# Mutating a nanobody against an Rrf2 family regulator

The target is an Rrf2 family transcriptional regulator from an unclassified Candidatus Omnitrophota bacterium, and the sequence used here may be just one domain of the protein. The site is partly helix and partly loop, and it is rich in lysine and arginine, with some acidic and hydrophobic residues among them.

Target sequence: MRLINKNIYYAVRSLVYIAQKQDEMTSVAELVSKLKMRRAFLRRILQVLSKRGILKSLKGKGGGFLLNTQPSKLRIIDVIRIFRGKIDIMNCLLEKDVCPHPDECVLMAKMKDIERKLYRTLKTTTIATLLKSRPRRQ

The binder is a 118-residue nanobody (VHH), which begins without a convincing pose on the target.

Starting sequence: QVQLVQSGGGLVQAGGSLRLSCAASVRDFSDRDFGWYRQAPGKQRELVADILPSGSALYADSGKGRFTISRDNAKNTVYLQMNRLKPEDTAVYYCHADALGPLRPDAWGQGTQVTVSS

Co-folded model of the target and the binder:
Amino acid sequence: MRLINKNIYYAVRSLVYIAQKQDEMTSVAELVSKLKMRRAFLRRILQVLSKRGILKSLKGKGGGFLLNTQPSKLRIIDVIRIFRGKIDIMNCLLEKDVCPHPDECVLMAKMKDIERKLYRTLKTTTIATLLKSRPRRQ
Amino acid sequence: QVQLVQSGGGLVQAGGSLRLSCAASVRDFSDRDFGWYRQAPGKQRELVADILPSGSALYADSGKGRFTISRDNAKNTVYLQMNRLKPEDTAVYYCHADALGPLRPDAWGQGTQVTVSS
């Protein structure tokens, strides 16, 4: 099971693109063109983000989406929570119940340390972080 | 809204123990990470320990080996057990609940004084 599934990946990519546009409305058609994904798929993602208060939407001609909050307040872990609900990083790293005595297992202690580091990275990486980290030229 | 009500603390002699409690009035307690911070006079507020929804904990070096953070999801309560207390641990201790998104900001408890006498 992947921590970042397709819904989460394209949600983050959509949010980054919308954040780059600042106060300018972003249409579903723009995102389809930029992200090269099916319209129905992206529309569903954007509707979820809107229902959760991340985006504002305006229907009709000239409509689209805007961020409903600052990019610096949108953490990657927040997007993951929207699409997966409860986050269980250990379940993505290890088969369930693999260690009969987890409190005494050295390998399990190392995996818990990895879980904590991943969790912290997802908490500290925001949509604003992804804007600032863009490569100059590729 | 998130409300955090702290209890515990007080005056203790060096080498003693205290248990701090933080009762959270929140929806989705089990999905939040919580932490304990402290602020000594004239110093910046600093992390003491935090705990993930999974129960995995992180400790600052100052309390590592002496302090234990835990959570009880059934009681919506977070604890900090502090053992072998030193005068340097004297500070106001705050519990903290992390945000669950941009529309649900983080929250802080009211603070509790811990004073460790030599």
């Amino acid at each position: 099971m992947r921590l970042i599934n397709k819904n989460i990946y394209y949600a983050v990519r959509s949010l980054v693109y919308i954040a780059q546009k600042q106060d300018e409305m972003t249409s579903v058609a723009e995102l389809v063109s930029k992200l090269k994904m099916r319209r129905a798929f992206l529309r569903r993602i954007l509707q979820v983000l809107s229902k959760r208060g991340i985006l504002k939407s305006l229907k009709g001609k000239g409509g689209g989406f805007l961020l409903n909050t600052q990019p610096s307040k949108l953490r990657i872990i927040d997007v993951i929570r929207i699409f997966r609900g409860k986050i269980d990083i250990m379940n993505c790293l290890l088969e369930k119940d693999v260690c009969p005595h987890p409190d005494e297992c050295v390998l399990m202690a190392k995996m818990k340390d990895i879980e904590r580091k991943l969790y912290r990275t997802l908490k500290t990486t925001t949509i604003a972080t992804l804007l600032k980290s863009r490569p100059r030229r590729q | 809204q998130v409300q955090l009500v702290q209890s515990g603390g007080g005056l203790v002699q060096a080498g003693g123990s205290l248990r701090l409690s933080c009762a959270a009035s929140v929806r989705d307690f089990s999905d939040r990470d919580f932490g304990w911070y402290r602020q000594a006079p004239g110093k910046q507020r600093e992390l003491v320990a935090d705990i993930l929804p999974s129960g995995s904990a992180l400790y600052a070096d100052s309390g590592k080996g002496r302090f234990t953070i835990s959570r009880d999801n059934a009681k919506n309560t977070v604890y900090l057990q502090m053992n072998r207390l030193k005068p340097e641990d004297t500070a106001v201790y705050y519990c903290h609940a992390d945000a669950l998104g941009p529309l649900r900001p983080d929250a802080w408890g009211q603070g509790t004084q811990v004073t460790v006498s030599s």

Residues are numbered sequentially along each chain, not by an antibody scheme. Each candidate is made from the working design, the best one so far, and compared with it. All structures and binding outcomes here are computed predictions, not assay results.

## 1. Position 52

Modeling suggests that, on changing L to Y at position 52 in CDR2, the binder loses affinity for the target. Neither version settles into a reliable pose, so there are no contacts to explain the difference. The starting sequence remains the working design.

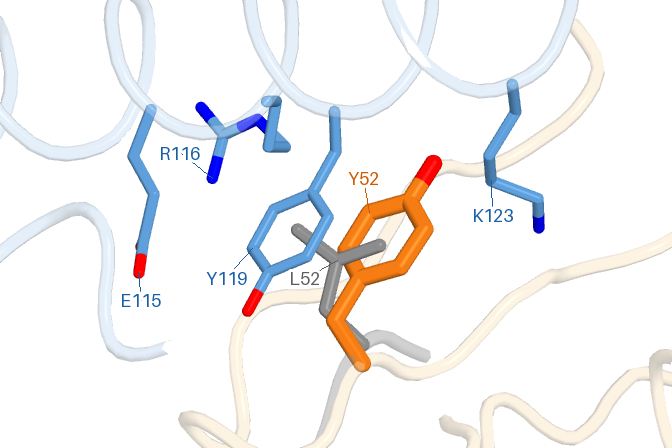
L to Y at position 52 near target E115, R116, Y119 and K123, with the old side chain gray, the new one orange and target residues blue. In every panel, a dashed line is a polar contact in that particular model; some don't hold up in repeat predictions, and the text doesn't count them.

## 2. Position 56

Taken on its own, S to N at position 56 in CDR2 appears to favor binding in the model. A well-defined pose now emerges. The asparagine hydrogen-bonds to target E115 and to the backbone of target K112, while its own backbone bonds to target R116.

An amide reaches farther than a serine hydroxyl and can donate and accept hydrogen bonds without bringing a charge, which plausibly suits this helix of mixed charges. This candidate becomes the working design.

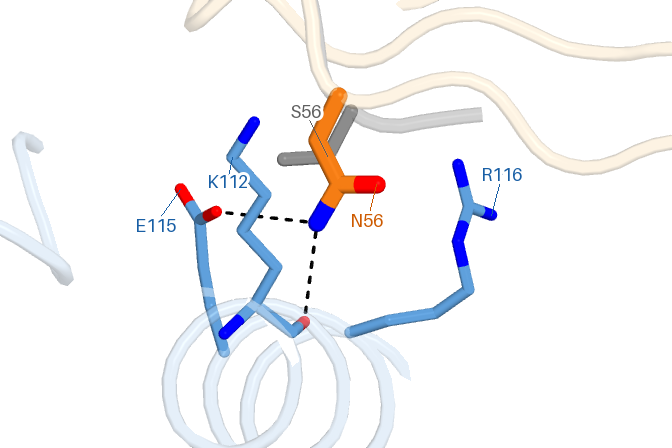
S to N at position 56, with target K112, E115 and R116.

## 3. Position 56

When N to Y at position 56 is introduced into the working design, predicted binding is greatly weakened. The pose becomes uncertain again, so the hydrogen bonds to target K112, E115 and R116 can no longer be counted on. A bulky ring probably cannot fit where the compact amide does. N56 stays.

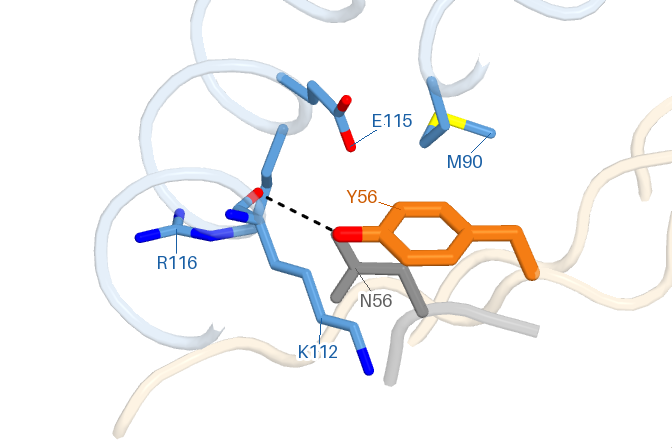
N to Y at position 56, with target M90, K112, E115 and R116.

## 4. Position 99

With A to R at position 99 in CDR3, modeling suggests that the binder gains affinity. Alanine offers only a backbone hydrogen bond to target R75. Arginine keeps that bond, lies against R75, hydrogen-bonds to the backbone of target K73 and forms a salt bridge with target D78. Elsewhere, binder D33 comes to rest against target K123, and binder G101 loses its backbone bond to D78.

The new interactions seem to outweigh both that loss and the cost of putting a positive charge beside R75. R99 is carried forward.

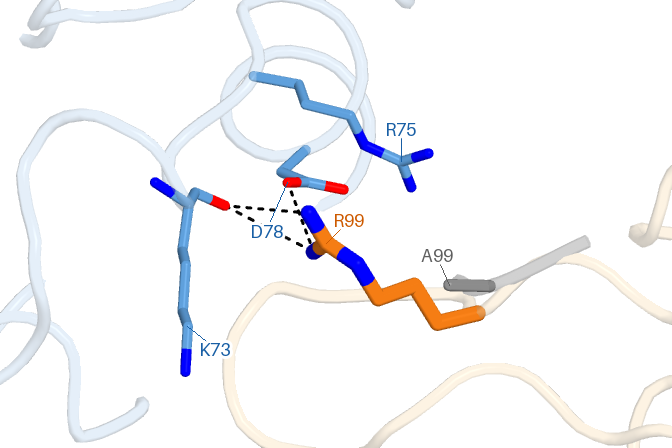
A to R at position 99, with target K73, R75 and D78.

## 5. Position 53

By itself, P to R at position 53 in CDR2 is predicted to disfavor binding. Proline sits against the ring of target Y119, whereas arginine ends up against target R81, a like charge, in a shifted pose.

Binder D33 leaves target Y119 and K123 to pair with R81, and binder framework residues Y37 and L47 reach target R120. These contacts apparently do not make up for those around Y119. The working design keeps P53.

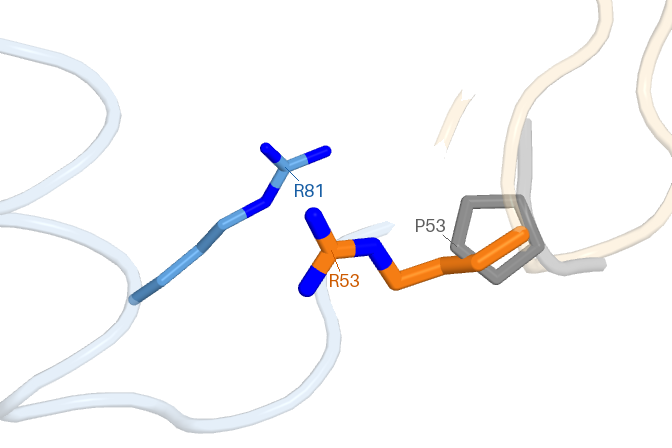
P to R at position 53 beside target R81, with the old binder laid onto the new pose.

## 6. Position 99

When R to S at position 99 goes into the working design, computed binding is weakened. Serine makes backbone hydrogen bonds to target R75 and R81, but the salt bridge to target D78, the bond to target K73 and the packing against R75 are gone.

Binder L103 picks up target R52, while binder P102 comes away from K73 and D78, and binder P53 from target Y119. Arginine's reach and charge seem to help seat the loop, and it stays.

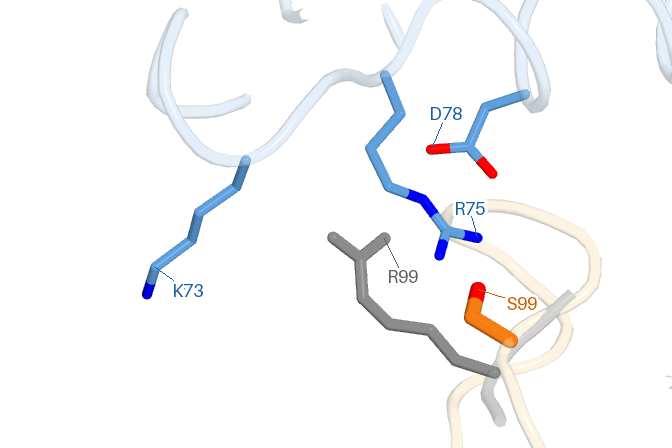
R to S at position 99, with target K73, R75 and D78.

## 7. Position 57

Modeling suggests that the binder retains about the same affinity after A to G at position 57 in CDR2. Either residue only grazes target R116, so the methyl group probably has little to contribute. The mutation is not adopted.

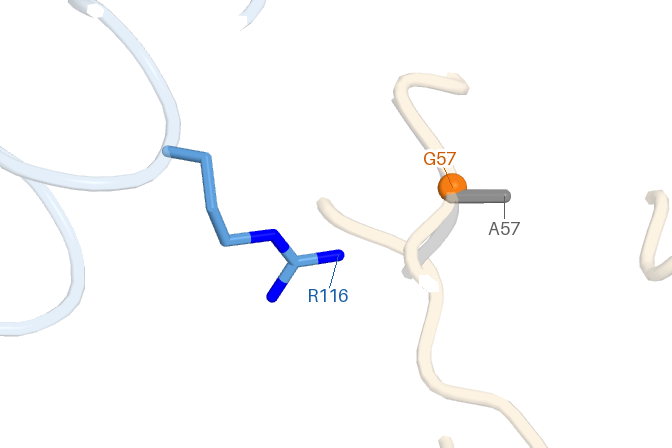
A to G at position 57, with target R116.

## 8. Position 98

Taken alone, D to F at position 98 in CDR3 appears strongly unfavorable for predicted binding. Aspartate forms salt bridges with target R75 and K123, linking a loop of the target to a helix. Phenylalanine merely brushes K123. A nonpolar ring cannot balance those positive charges, which likely explains the size of the loss. D98 stays.

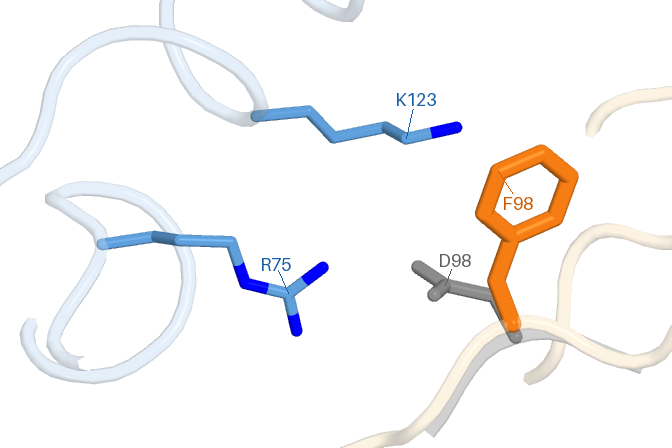
D to F at position 98, with target R75 and K123.

## 9. Positions 56, 99 and 101

When N to D at position 56, R to A at position 99 and G to S at position 101 are introduced together, predicted binding is much weakened. The pose shifts, and binder D56 lies against target M90 without the asparagine's hydrogen bonds. A99 keeps only the backbone bond to target R75. S101 makes no lasting contact, where glycine lightly touches target R75 and D78.

Binder D31 and D50 find salt bridges to target K86 and K123, respectively, but binder P53 leaves target Y119. We already know that alanine fares worse than arginine at 99, though this candidate cannot apportion the loss. None of the mutations is kept.

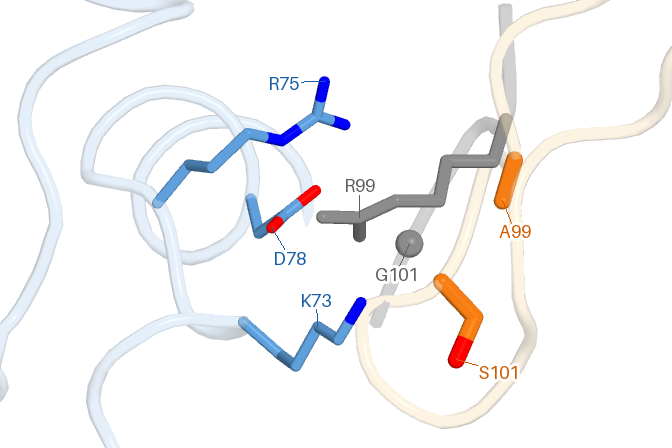
R to A at position 99 and G to S at position 101, with target K73, R75 and D78.

## 10. Positions 33, 99 and 103

Modeling suggests that the binder loses affinity upon combining D to P at position 33, R to G at position 99 and L to F at position 103. In CDR1, P33 still rests on target Y119 but lacks the aspartate's hydrogen bond to it and salt bridge to target K123. G99 retains only the backbone bond to target R75, and F103 sits on target G53 as leucine does.

Binder D98 also loses its salt bridge to R75. The missing charge pairs are a plausible cause, but no single mutation can be blamed. The working design is unchanged.

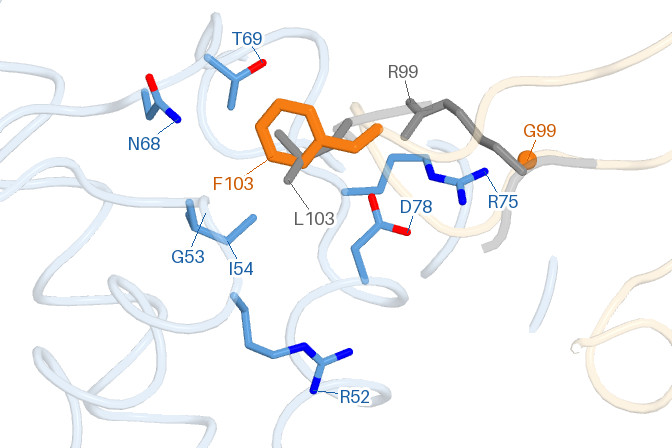
R to G at position 99 and L to F at position 103, with target R52, G53, I54, R75 and D78 among the residues drawn.

## 11. Positions 56, 101 and 103

Taken together, N to S at position 56, G to T at position 101 and L to F at position 103 appear to disfavor binding strongly in the model. S56 keeps a hydrogen bond to target E115 but not those to target K112 and R116. T101 finds no stable partner, and binder P102 leaves target K73.

F103 spreads from target G53 onto I54 and T69, so more contact at one position does not ensure a better design. The return to serine at 56 is a reasonable suspect, although the threonine may also disturb CDR3. The set is dropped.

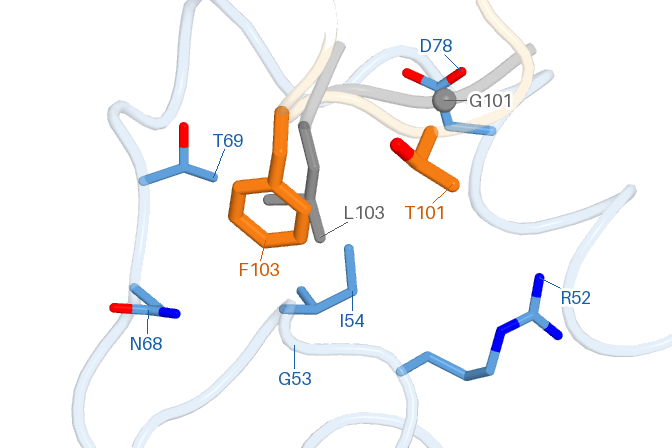
L to F at position 103 and G to T at position 101, with target G53, I54, T69 and D78 among the residues drawn.

## 12. Position 56

When N to D at position 56 is introduced alone, predicted binding is greatly weakened. Aspartate gains a salt bridge to target R116 and rests on target M90, but the asparagine's hydrogen bonds are lost. The pose shifts much as in candidate 9: binder L52 and S54 leave target E115, and binder P53 leaves target Y119.

Aspartate is nearly the same shape as asparagine, yet its side chain cannot donate a hydrogen bond and should repel E115. This mutation could therefore account for much of the loss in candidate 9. N56 stays.

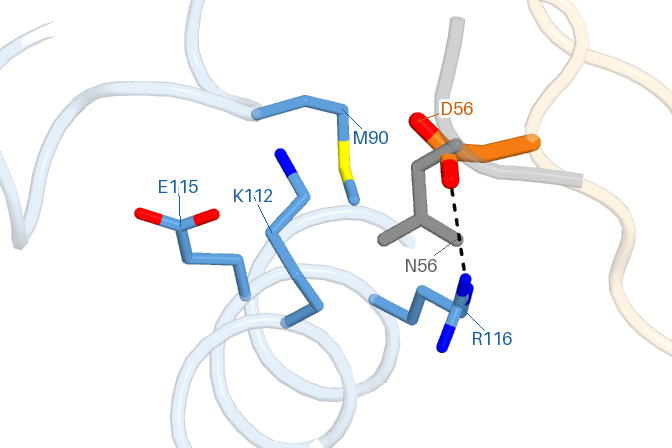
N to D at position 56, with target M90, K112, E115 and R116.

## 13. Positions 57, 58 and 103

Modeling suggests that, with A to G at position 57, L to G at position 58 and L to F at position 103, the binder gains a great deal of affinity. Position 57 still only skims target R116. G58 gives up the leucine's packing against R116, and binder N56 now packs there. F103 covers target I54 as well as G53. Binder D98 settles against target K123, while binder P102 loses contact with target D78.

The glycines may let CDR2 sit closer to the helix, and the ring may cover the target loop better than leucine. Since the mutation at 57 is neutral alone, 58 and 103 are the likelier sources of the gain, but they cannot be separated. All three enter the working design.

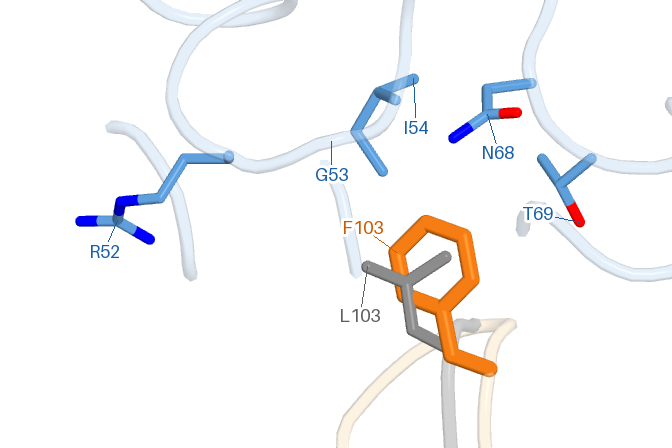
L to F at position 103, with target R52, G53, I54, N68 and T69.

## 14. Position 57

On its own, G to A at position 57 appears neutral for predicted binding. Contact with target R116 stays marginal, as in candidate 7, which suggests that the preceding gain does not depend on glycine here. The working design keeps G57.

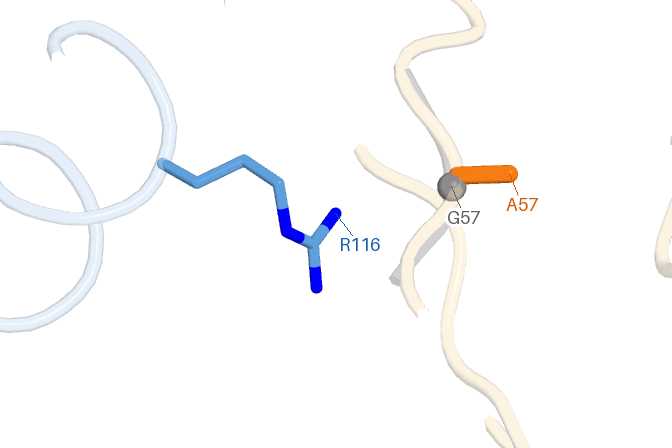
G to A at position 57, with target R116.

## 15. Positions 53, 99 and 103

When P to G at position 53, R to K at position 99 and F to N at position 103 enter the working design, computed binding is sharply weakened. Binder G53 loses the proline's contact with target Y119, and binder D33 lets go of that ring too. K99 preserves the arginine's contacts with target K73 and R75 but not the salt bridge to target D78, so it sits beside a like charge with less compensation.

N103 trades packing on target G53 and I54 for a hydrogen bond to the backbone of target R52. Any of these losses could matter, and none of the mutations is kept.

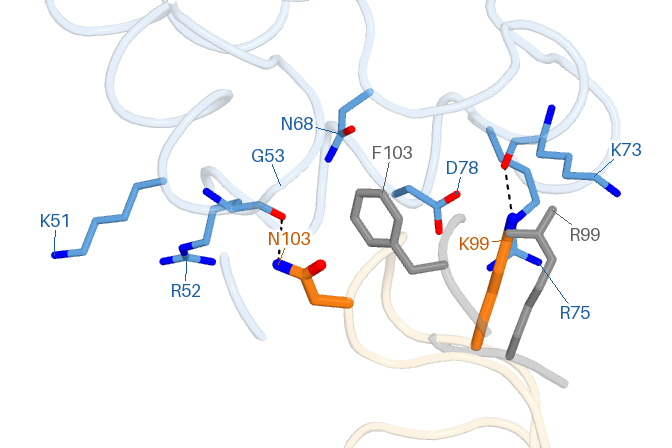
R to K at position 99 and F to N at position 103, with target R52, G53, K73, R75 and D78 among the residues drawn.

## The final design

Candidate 13 is the best overall, with a confidently modeled interface and far better predicted binding than the start. It carries S to N at position 56, A to G at 57, L to G at 58, A to R at 99 and L to F at 103.

Final sequence: QVQLVQSGGGLVQAGGSLRLSCAASVRDFSDRDFGWYRQAPGKQRELVADILPSGNGGYADSGKGRFTISRDNAKNTVYLQMNRLKPEDTAVYYCHADRLGPFRPDAWGQGTQVTVSS

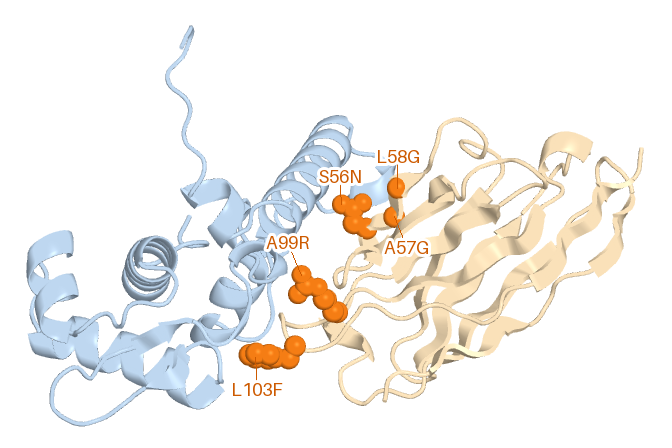
The whole final complex, with the target pale blue, the binder pale orange and side chains that differ from the start as orange spheres.

## What this target wants

Along the target helix from K112 to K123, the predictions favor a compact, neutral amide at binder position 56, bonding to target K112, E115 and R116. Serine, aspartate and tyrosine all fare worse. They also favor keeping target Y119 covered by binder L52, P53 and D33, with D33 paired to target K123. Binder D50 pairs with target R116 and binder S54 bonds to target E115, though neither is varied here.

In CDR3, the predictions favor an acid at 98 between target R75 and K123, and arginine at 99 reaching target D78. Nonpolar residues complete the interface: binder L100 lies on target R81, binder P102 on target I54, T69, K73 and L74, and binder F103 on target G53 and I54. That phenylalanine and the glycine at 58 are supported only in combination, while 57 accepts alanine or glycine.

The predictions argue against bulk or negative charge at 56, arginine at 53, an aromatic in place of the acid at 98 and short side chains at 99. In particular, a new salt bridge is not expected to help if it comes at the cost of the contacts around target E115 and Y119.